# Fitting a nanobody to a bacterial DUF4298 protein

The surface this nanobody covers on its target, a bacterial DUF4298 domain-containing protein, is almost entirely helical, with aromatic and aliphatic side chains lying among charged ones. Every structure and binding effect described here is predicted by computation; none is measured at the bench.

Target sequence: MKVLDKLKLLKEAYSDEVELDRVLGKLLDIVLSQYRLRLERYNEELQKFEARYGMKSDEFYRRFEAGELGDAMDFFEWAGLYELRLDILEKIHRLESAS

Starting nanobody: EVQLVESGGGLVQPGGSLRLSCAASGFTFSDYHMSWVRQAPGKGLEWIGRITLRGRAFYNPSLKSLVTISRDNSKNTLYLQMNSLRAEDTATYYCARVPLDLAGRSGYDLDALDYWGQGTTVTVSS

Structure prediction before any mutation:
């Protein structure tokens, strides 16, 4: 049974769209909570780089992209982590904007 | 289930070029950094490079002039372009996934890769 078939059956089973909307909202809250937990872990790891180098990650990323900092292995790892954070923030914003 | 399937290996003459592909399924490919690793016959694993989810690649310095890593997120596919191949590049080539929670680990830390493909064999011989 495909995802769309399951959605159709749920719509048919719930005669009150208000109740189905409430249930779907709870599922989205679970997904959002999982995203926020992952964001928290990325922020914790970014803080380790920030402490090591005495620089905020936003400033680091700007300067790294501009070629101002060189090519240390740590900088590639820091930049990749920053990119993961940007991606999860975008996902969170999309879910929050849909409400 | 997570699956990574490499292809494009085979016999190539010295000085030749080859592009390897890694087809990904069972996870959201565009969310993950990815790596290429190789193993020459009778030798240990050698990290080739990593590509971020946004397409930024960095490489083992000893291989930097040989390889280019790219990805096409719309096709769930990771690529390894190899040029000017030599006999010592004969190896099995693996793609591997970098876990989402591996911030701060070195790109060449092979213990940090959670899923591996079966590999594709490249033989460089005249």
């Amino acid at each position: 049974m495909k995802v769309l078939d399951k959605l159709k059956l749920l719509k048919e089973a719930y005669s009150d769209e208000v109740e189905l909307d409430r249930v779907l909202g709870k599922l989205l809250d679970i997904v959002l909570s999982q995203y926020r937990l992952r964001l928290e872990r990325y922020n914790e790891e970014l803080q380790k780089f920030e402490a090591r180098y005495g620089m905020k990650s936003d400033e680091f990323y700007r300067r790294f992209e501009a070629g101002e900092l060189g090519d240390a292995m740590d900088f590639f790892e820091w930049a990749g982590l920053y990119e993961l954070r940007l991606d999860i923030l975008e996902k969170i914003h999309r879910l929050e904007s849909a409400s | 289930e997570v699956q990574l399937v490499e292809s494009g290996g085979g016999l190539v003459q010295p000085g030749g070029s080859l592009r390897l592909s890694c087809a990904a399924s069972g996870f959201t490919f565009s969310d993950y950094h990815m790596s290429w690793v190789r193993q020459a016959p009778g030798k240990g694993l050698e990290w080739i490079g990593r590509i971020t989810l946004r397409g930024r690649a960095f490489y083992n310095p000893s291989l930097k002039s040989l390889v280019t890593i790219s990805r096409d997120n719309s096709k769930n596919t990771l690529y390894l372009q190899m040029n000017s191949l030599r006999a010592e590049d004969t190896a099995t080539y693996y793609c591997a996934r970098v876990p989402l929670d591996l911030a701060g680990r070195s790109g060449y830390d092979l213990d940090a890769l959670d899923y591996w493909g079966q590999g594709t064999t490249v033989t460089v011989s005249s």

Target residues are labelled as such, and all others belong to the binder, whose three binding loops are called CDRs. Each mutant is built on the running best, initially the starting nanobody, and compared with it.

## CDR2 and the loops beside it

Problem: What happens with R54V+F58M, both in CDR2?

Solution: Predicted affinity falls sharply. R54 lies against target E83 and L86, whereas the short valine only grazes target E83, which also loses its hydrogen bond from T52. M58 keeps phenylalanine's partners, target M73 and F76. The contacts point toward position 54, but neither substitution is isolated.

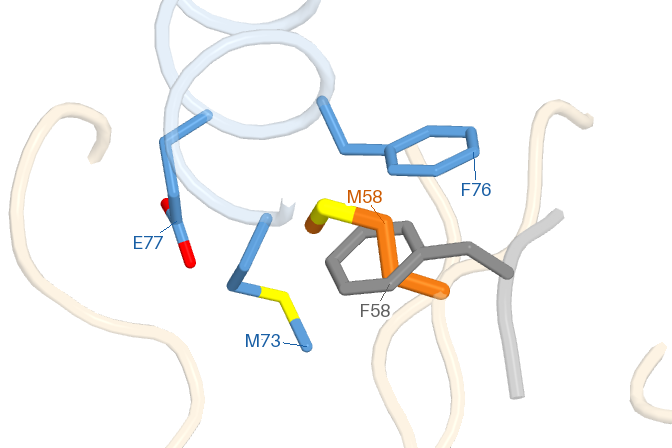
F58M, with the old side chain gray, the new one orange, and target M73, F76 and E77 blue. Dashes in these pictures mark polar contacts in a single prediction; only those that persist from model to model count as bonds in the text.

Problem: How does D31N+F58L fare, combining a CDR1 amide with a CDR2 leucine?

Solution: There is a large fall in predicted affinity. Asparagine lacks the charge behind D31's salt bridge to target K91, and leucine replaces the ring resting on target M73 and F76. The mutant cannot be placed reliably, so its contacts are unknown.

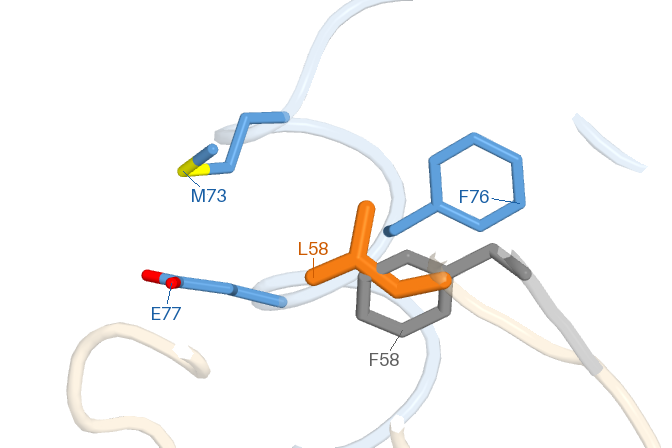
F58L beside target M73, F76 and E77.

Problem: What about T52S+F58I, two smaller side chains in CDR2?

Solution: Predicted affinity falls steeply. T52 hydrogen-bonds to target E83, and serine retains a hydroxyl, just as isoleucine remains hydrophobic. With no trustworthy model of the complex, however, contacts cannot explain the loss.

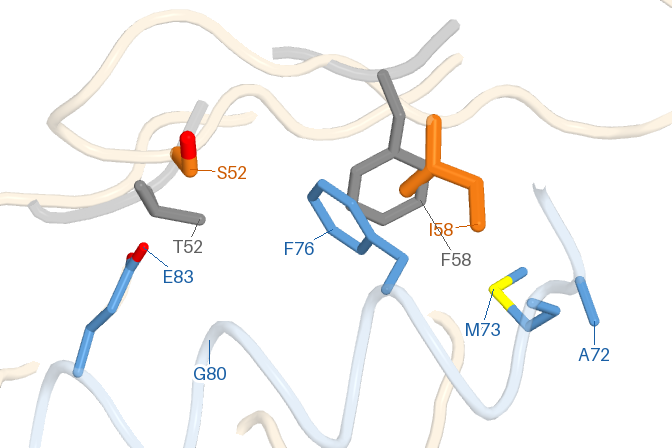
T52S+F58I among target M73, F76, G80 and E83.

Problem: What do glutamates in CDR2 and CDR3, T52E+G104E, bring?

Solution: They bring a fall in predicted affinity. E52 hydrogen-bonds to the backbone of target G80 but puts negative charge beside threonine's former partner, target E83, which loses its salt bridge with R56. Repulsion is a plausible cause. G104 only brushes target F49, and E104 finds no lasting partner.

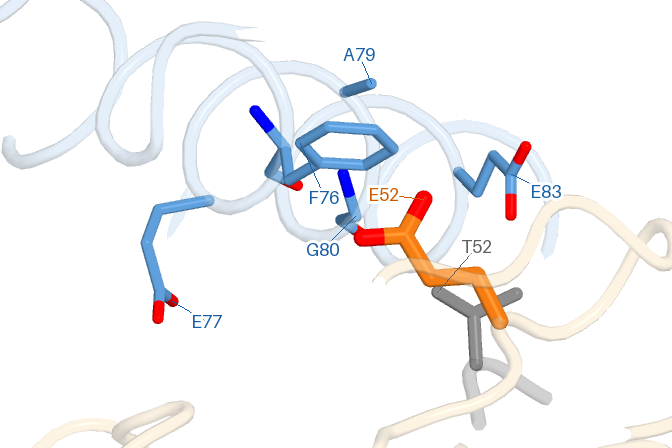
T52E near target F76, G80 and E83.

Problem: Where does H33S+A103K, in CDR1 and CDR3, take the design?

Solution: Its predicted affinity falls a long way. H33 rests on target G80 and L84 and hydrogen-bonds to that glycine's backbone, while A103 hardly meets target L81. Serine may be too short to replace histidine, though the lysine could contribute and the mutant's placement is uncertain.

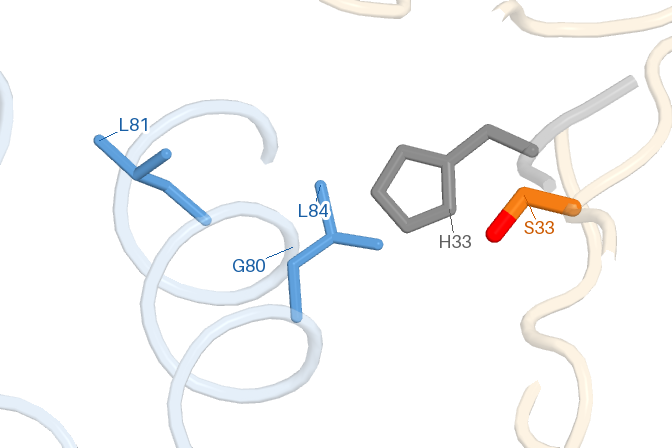
H33S facing target G80, L81 and L84.

Problem: What follows from R56F+D101E, in CDR2 and CDR3?

Solution: Predicted affinity rises, and this mutant becomes the running best. R56 touches target F64 and forms salt bridges with target E65 and E83; F56 gives up the bridges and lies against target F64 and E65. R50 and T52 also settle onto target F76. Salt bridges cost energy to desolvate, so packing may be the better bargain here. E101, like D101, only skims target R41, but its share cannot be separated.

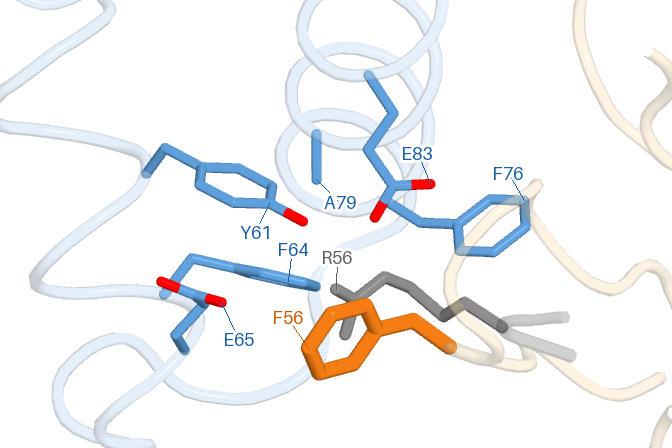
R56F with target F64, E65, F76 and E83.

## The interface around positions 58 and 31

Problem: What if F58G alone removes a CDR2 side chain?

Solution: Predicted affinity holds about level, so F58 stays. The ring covers target D71, A72, M73 and F76, while glycine scarcely reaches the last. New contacts, including framework W47 on target M73, may compensate. The ring appears dispensable, so its absence alone is unlikely to explain the earlier losses.

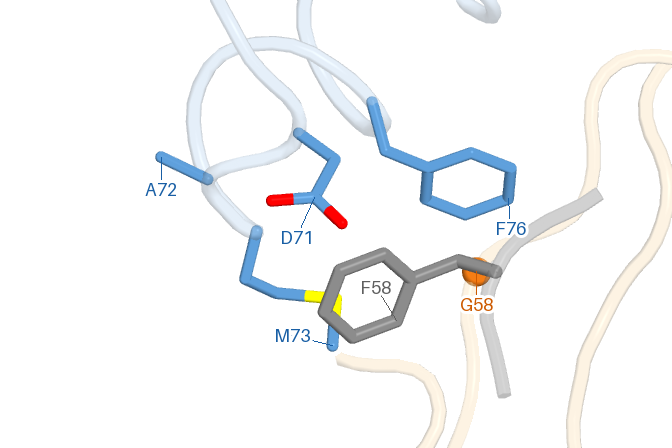
F58G opposite target D71, A72, M73 and F76.

Problem: How does the design respond to D31S in CDR1?

Solution: It responds with a rise in predicted affinity, and S31 joins the running best. Aspartate pairs with target K91 but sits near the negative target D87. Serine hydrogen-bonds to both. A small neutral hydroxyl, able to donate and accept, probably suits this mixed pair by removing repulsion while keeping polar contact.

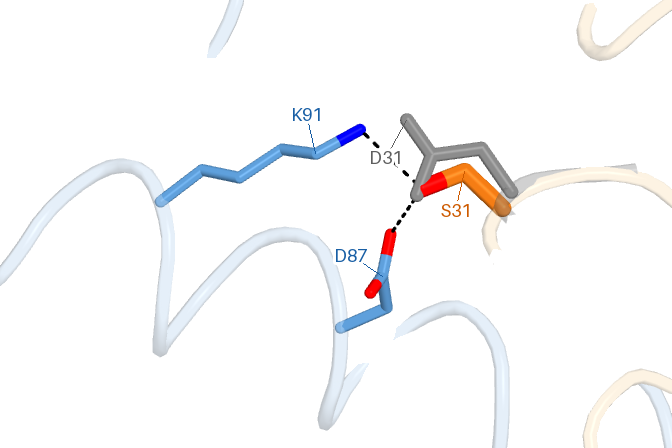
D31S beside target D87 and K91.

Problem: What does F58Y do by adding a hydroxyl in CDR2?

Solution: Predicted affinity is essentially unchanged, and tyrosine is not kept. It retains phenylalanine's contacts with target M73 and F76 and adds target E77, while R50 and T52 leave target F76. Packing seems merely redistributed.

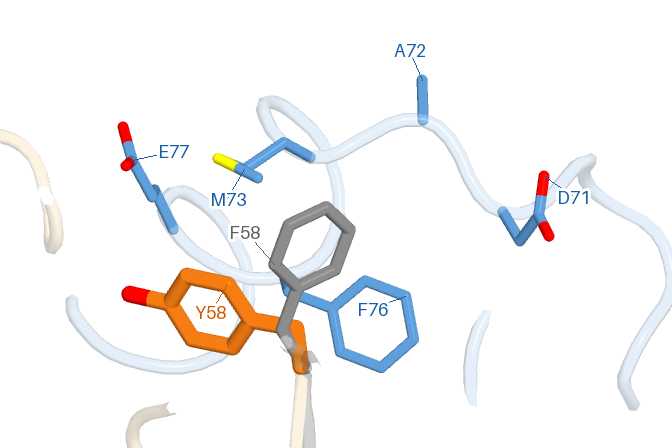
F58Y alongside target M73, F76 and E77.

Problem: What is the effect of S31R+F56N, across CDR1 and CDR2?

Solution: Predicted affinity falls heavily. R31 trades serine's hydrogen bonds for a salt bridge to target D87, bringing positive charge near target K91 and R94. N56 still meets target F64 and hydrogen-bonds to target E83, but leaves target E65. Both repulsion and the missing aromatic ring could matter.

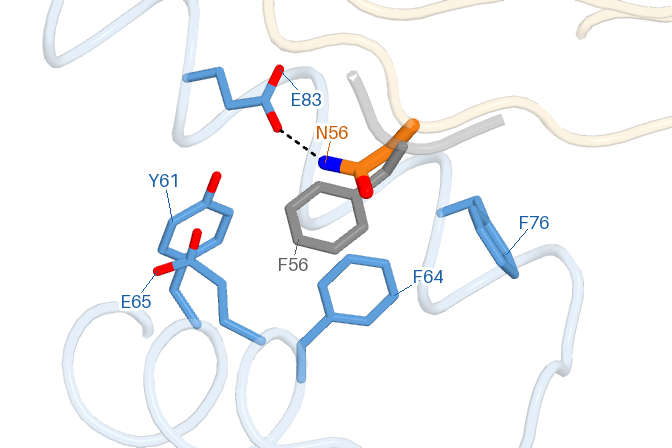
F56N amid target F64, E65, F76 and E83.

Problem: Suppose R50G+F58S trims both ends of CDR2. What then?

Solution: Predicted affinity falls. G50 keeps little of arginine's contact with target F76, and S58 holds that ring but loses target M73. Farther away, S31 loses its hydrogen bonds. Since position 58 tolerates glycine, R50G is the likelier cause, though it is not tested alone.

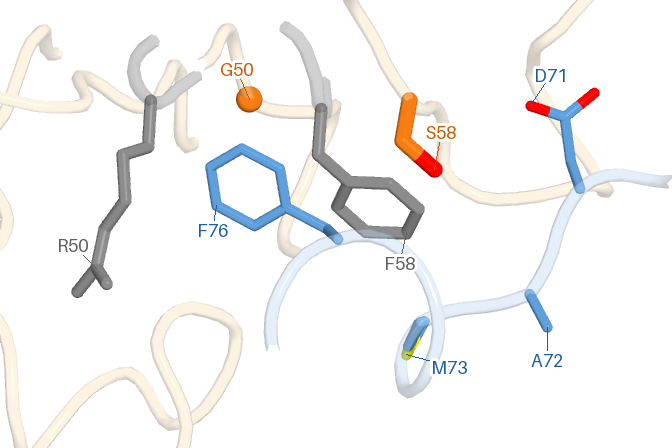
R50G+F58S near target D71, A72, M73 and F76.

Problem: How does S31T+T52S perform, adding a methyl in CDR1 and removing one in CDR2?

Solution: The fall in predicted affinity is large. T31 touches target D87 without serine's hydrogen bonds. S52 keeps its bond to target E83 but loses threonine's packing against target F76 and G80. Even conservative substitutions can undo a close fit.

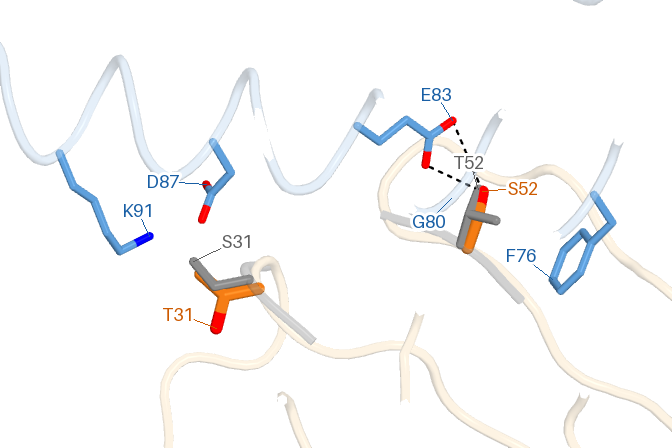
S31T+T52S with target F76, G80, E83, D87 and K91.

## Along the target helix from F76 to K91

Problem: What comes of L53Y+Y108L, exchanging residue types between CDR2 and CDR3?

Solution: Predicted affinity falls far below the running best. L53 nestles against target E83, L84 and D87, and Y108 against target M73. Tyrosine might crowd the helix, but no dependable placement emerges to check that idea.

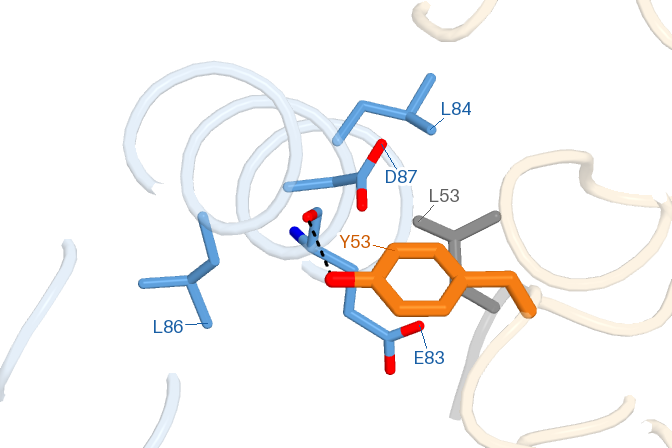
L53Y beside target E83, L84, L86 and D87.

Problem: How does the CDR2 pair T52L+F58G compare?

Solution: Predicted affinity rises, and both substitutions enter the running best. Leucine gives up threonine's hydrogen bond but extends its packing from target F76 and G80 to target A79 and E83. The target's small alanine and glycine plausibly leave a hollow for it. G58 loses most of the ring's contacts; because F58G alone is neutral in an earlier background, leucine probably drives the gain.

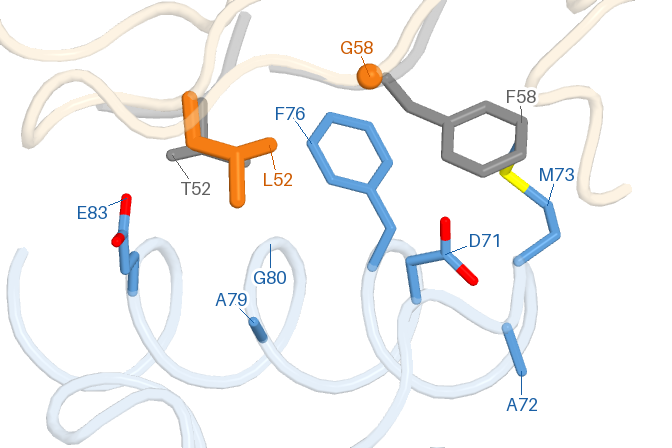
T52L+F58G across target M73, F76, A79, G80 and E83.

Problem: What happens when L53R+R54N shifts an arginine along CDR2?

Solution: A steep fall in predicted affinity follows. R53 gains a salt bridge to target D87, and N54, still against target E83, adds a hydrogen bond to target Y61. However, leucine's contact with target L84 disappears, and L102 leaves target L81. The polar gains may not repay the lost hydrophobic burial.

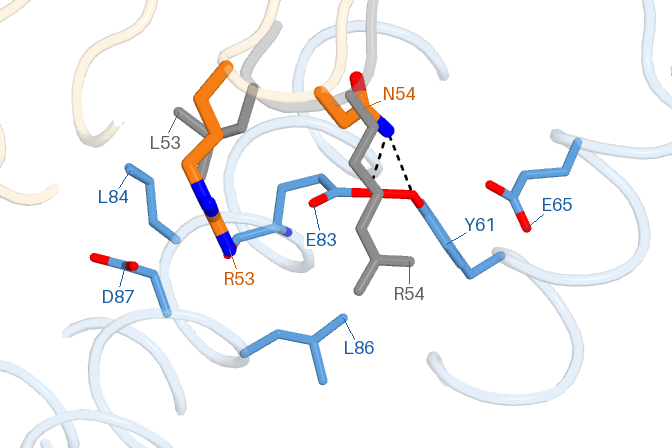
L53R+R54N among target Y61, E83, L84 and D87.

Problem: What does S31Y do, carrying CDR1's hydroxyl on a ring?

Solution: Predicted affinity falls greatly. Tyrosine leans on target K91 but loses serine's hydrogen bonds to target D87 and K91, and H33 loses its bond to target G80. The hydroxyl apparently needs to sit close to the binder's backbone.

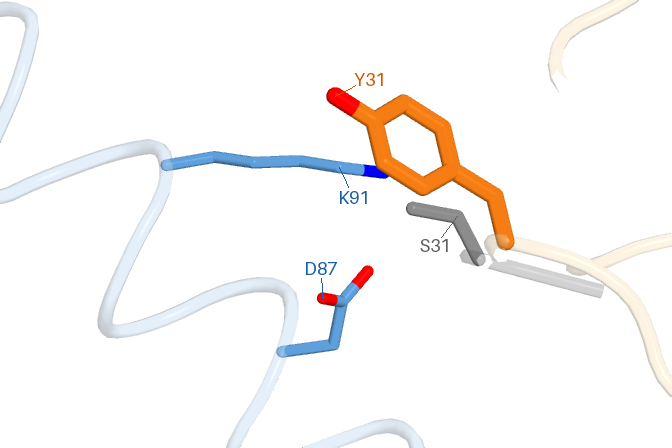
S31Y next to target D87 and K91.

Problem: How does L52W+L102E, in CDR2 and CDR3, turn out?

Solution: The mutant shows a large fall in predicted affinity. Tryptophan hydrogen-bonds to the backbone of target F76 but loses leucine's contacts with target A79 and E83. L102 lies against target R41, Y42, E45 and L81, whereas E102 holds nothing steadily. Excess bulk at 52 and charge at 102 are both plausible causes.

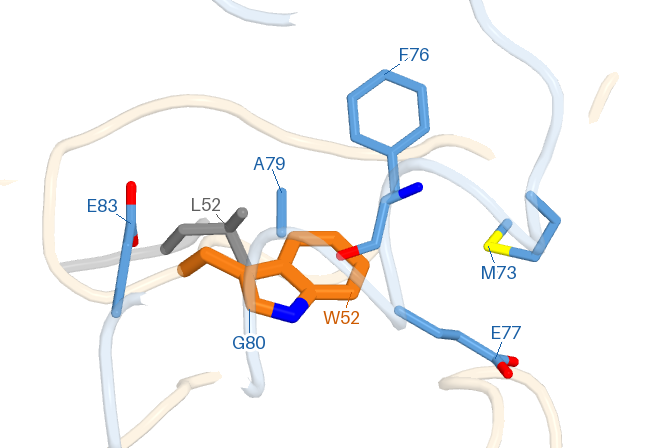
L52W over target F76, A79, G80 and E83.

Problem: What about a positive charge in CDR2, through L52K alone?

Solution: Predicted affinity falls sharply. Lysine keeps leucine's partners and adds salt bridges to target E65 and E83, yet L102 loses target Y42, E45 and L81. Burying a charge and disturbing CDR3 may cost more than the bridges return.

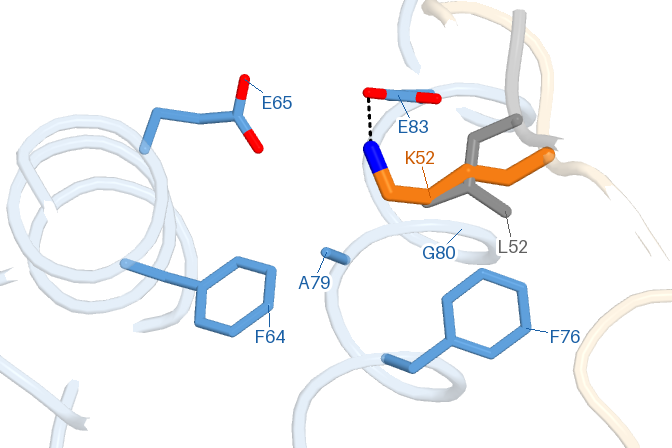
L52K with target E65, F76, A79, G80 and E83.

## The whole interface

The overall best design carries D31S+T52L+R56F+F58G+D101E. Its predicted affinity is far above that of the start, and its interface is modelled with confidence.

Final nanobody: EVQLVESGGGLVQPGGSLRLSCAASGFTFSSYHMSWVRQAPGKGLEWIGRILLRGFAGYNPSLKSLVTISRDNSKNTLYLQMNSLRAEDTATYYCARVPLELAGRSGYDLDALDYWGQGTTVTVSS

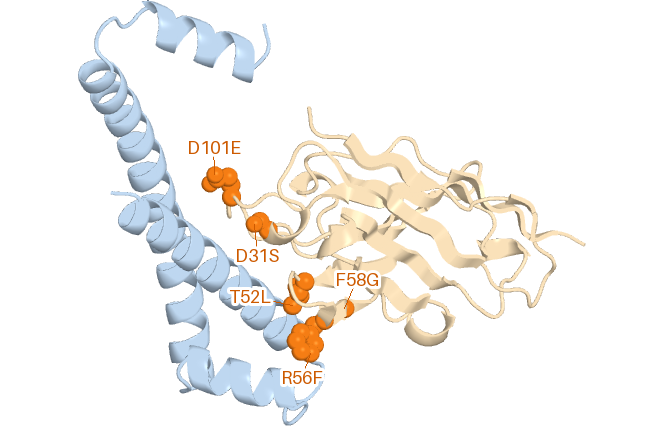
The final complex, with the target pale blue, the binder pale orange and side chains that differ from the start as orange spheres.

The predictions favor a hydrophobic CDR2 centre: leucine at 52 over target F76, A79, G80 and E83, leucine at 53 against target L84, and phenylalanine at 56 against target F64. R50 and R54 support it, resting on target F76 and E83 respectively. In CDR1 they favor a small serine at 31, linking target D87 and K91, and retaining H33 on target G80 and L84.

In CDR3, L100 and L102 cover the patch around target Y42, E101 pairs with target R38, and Y108 meets target M73, while framework K64 pairs with target D71. None of these is tested alone. Position 58 tolerates glycine, phenylalanine or tyrosine.

The predictions argue against charge or bulk at 31, charge at 52 and, less directly, a very large ring at 52 or polar replacements at 53, 56 and 102. On this charged surface, close packing and well-placed neutral hydrogen bonds are expected to serve a binder better than extra salt bridges.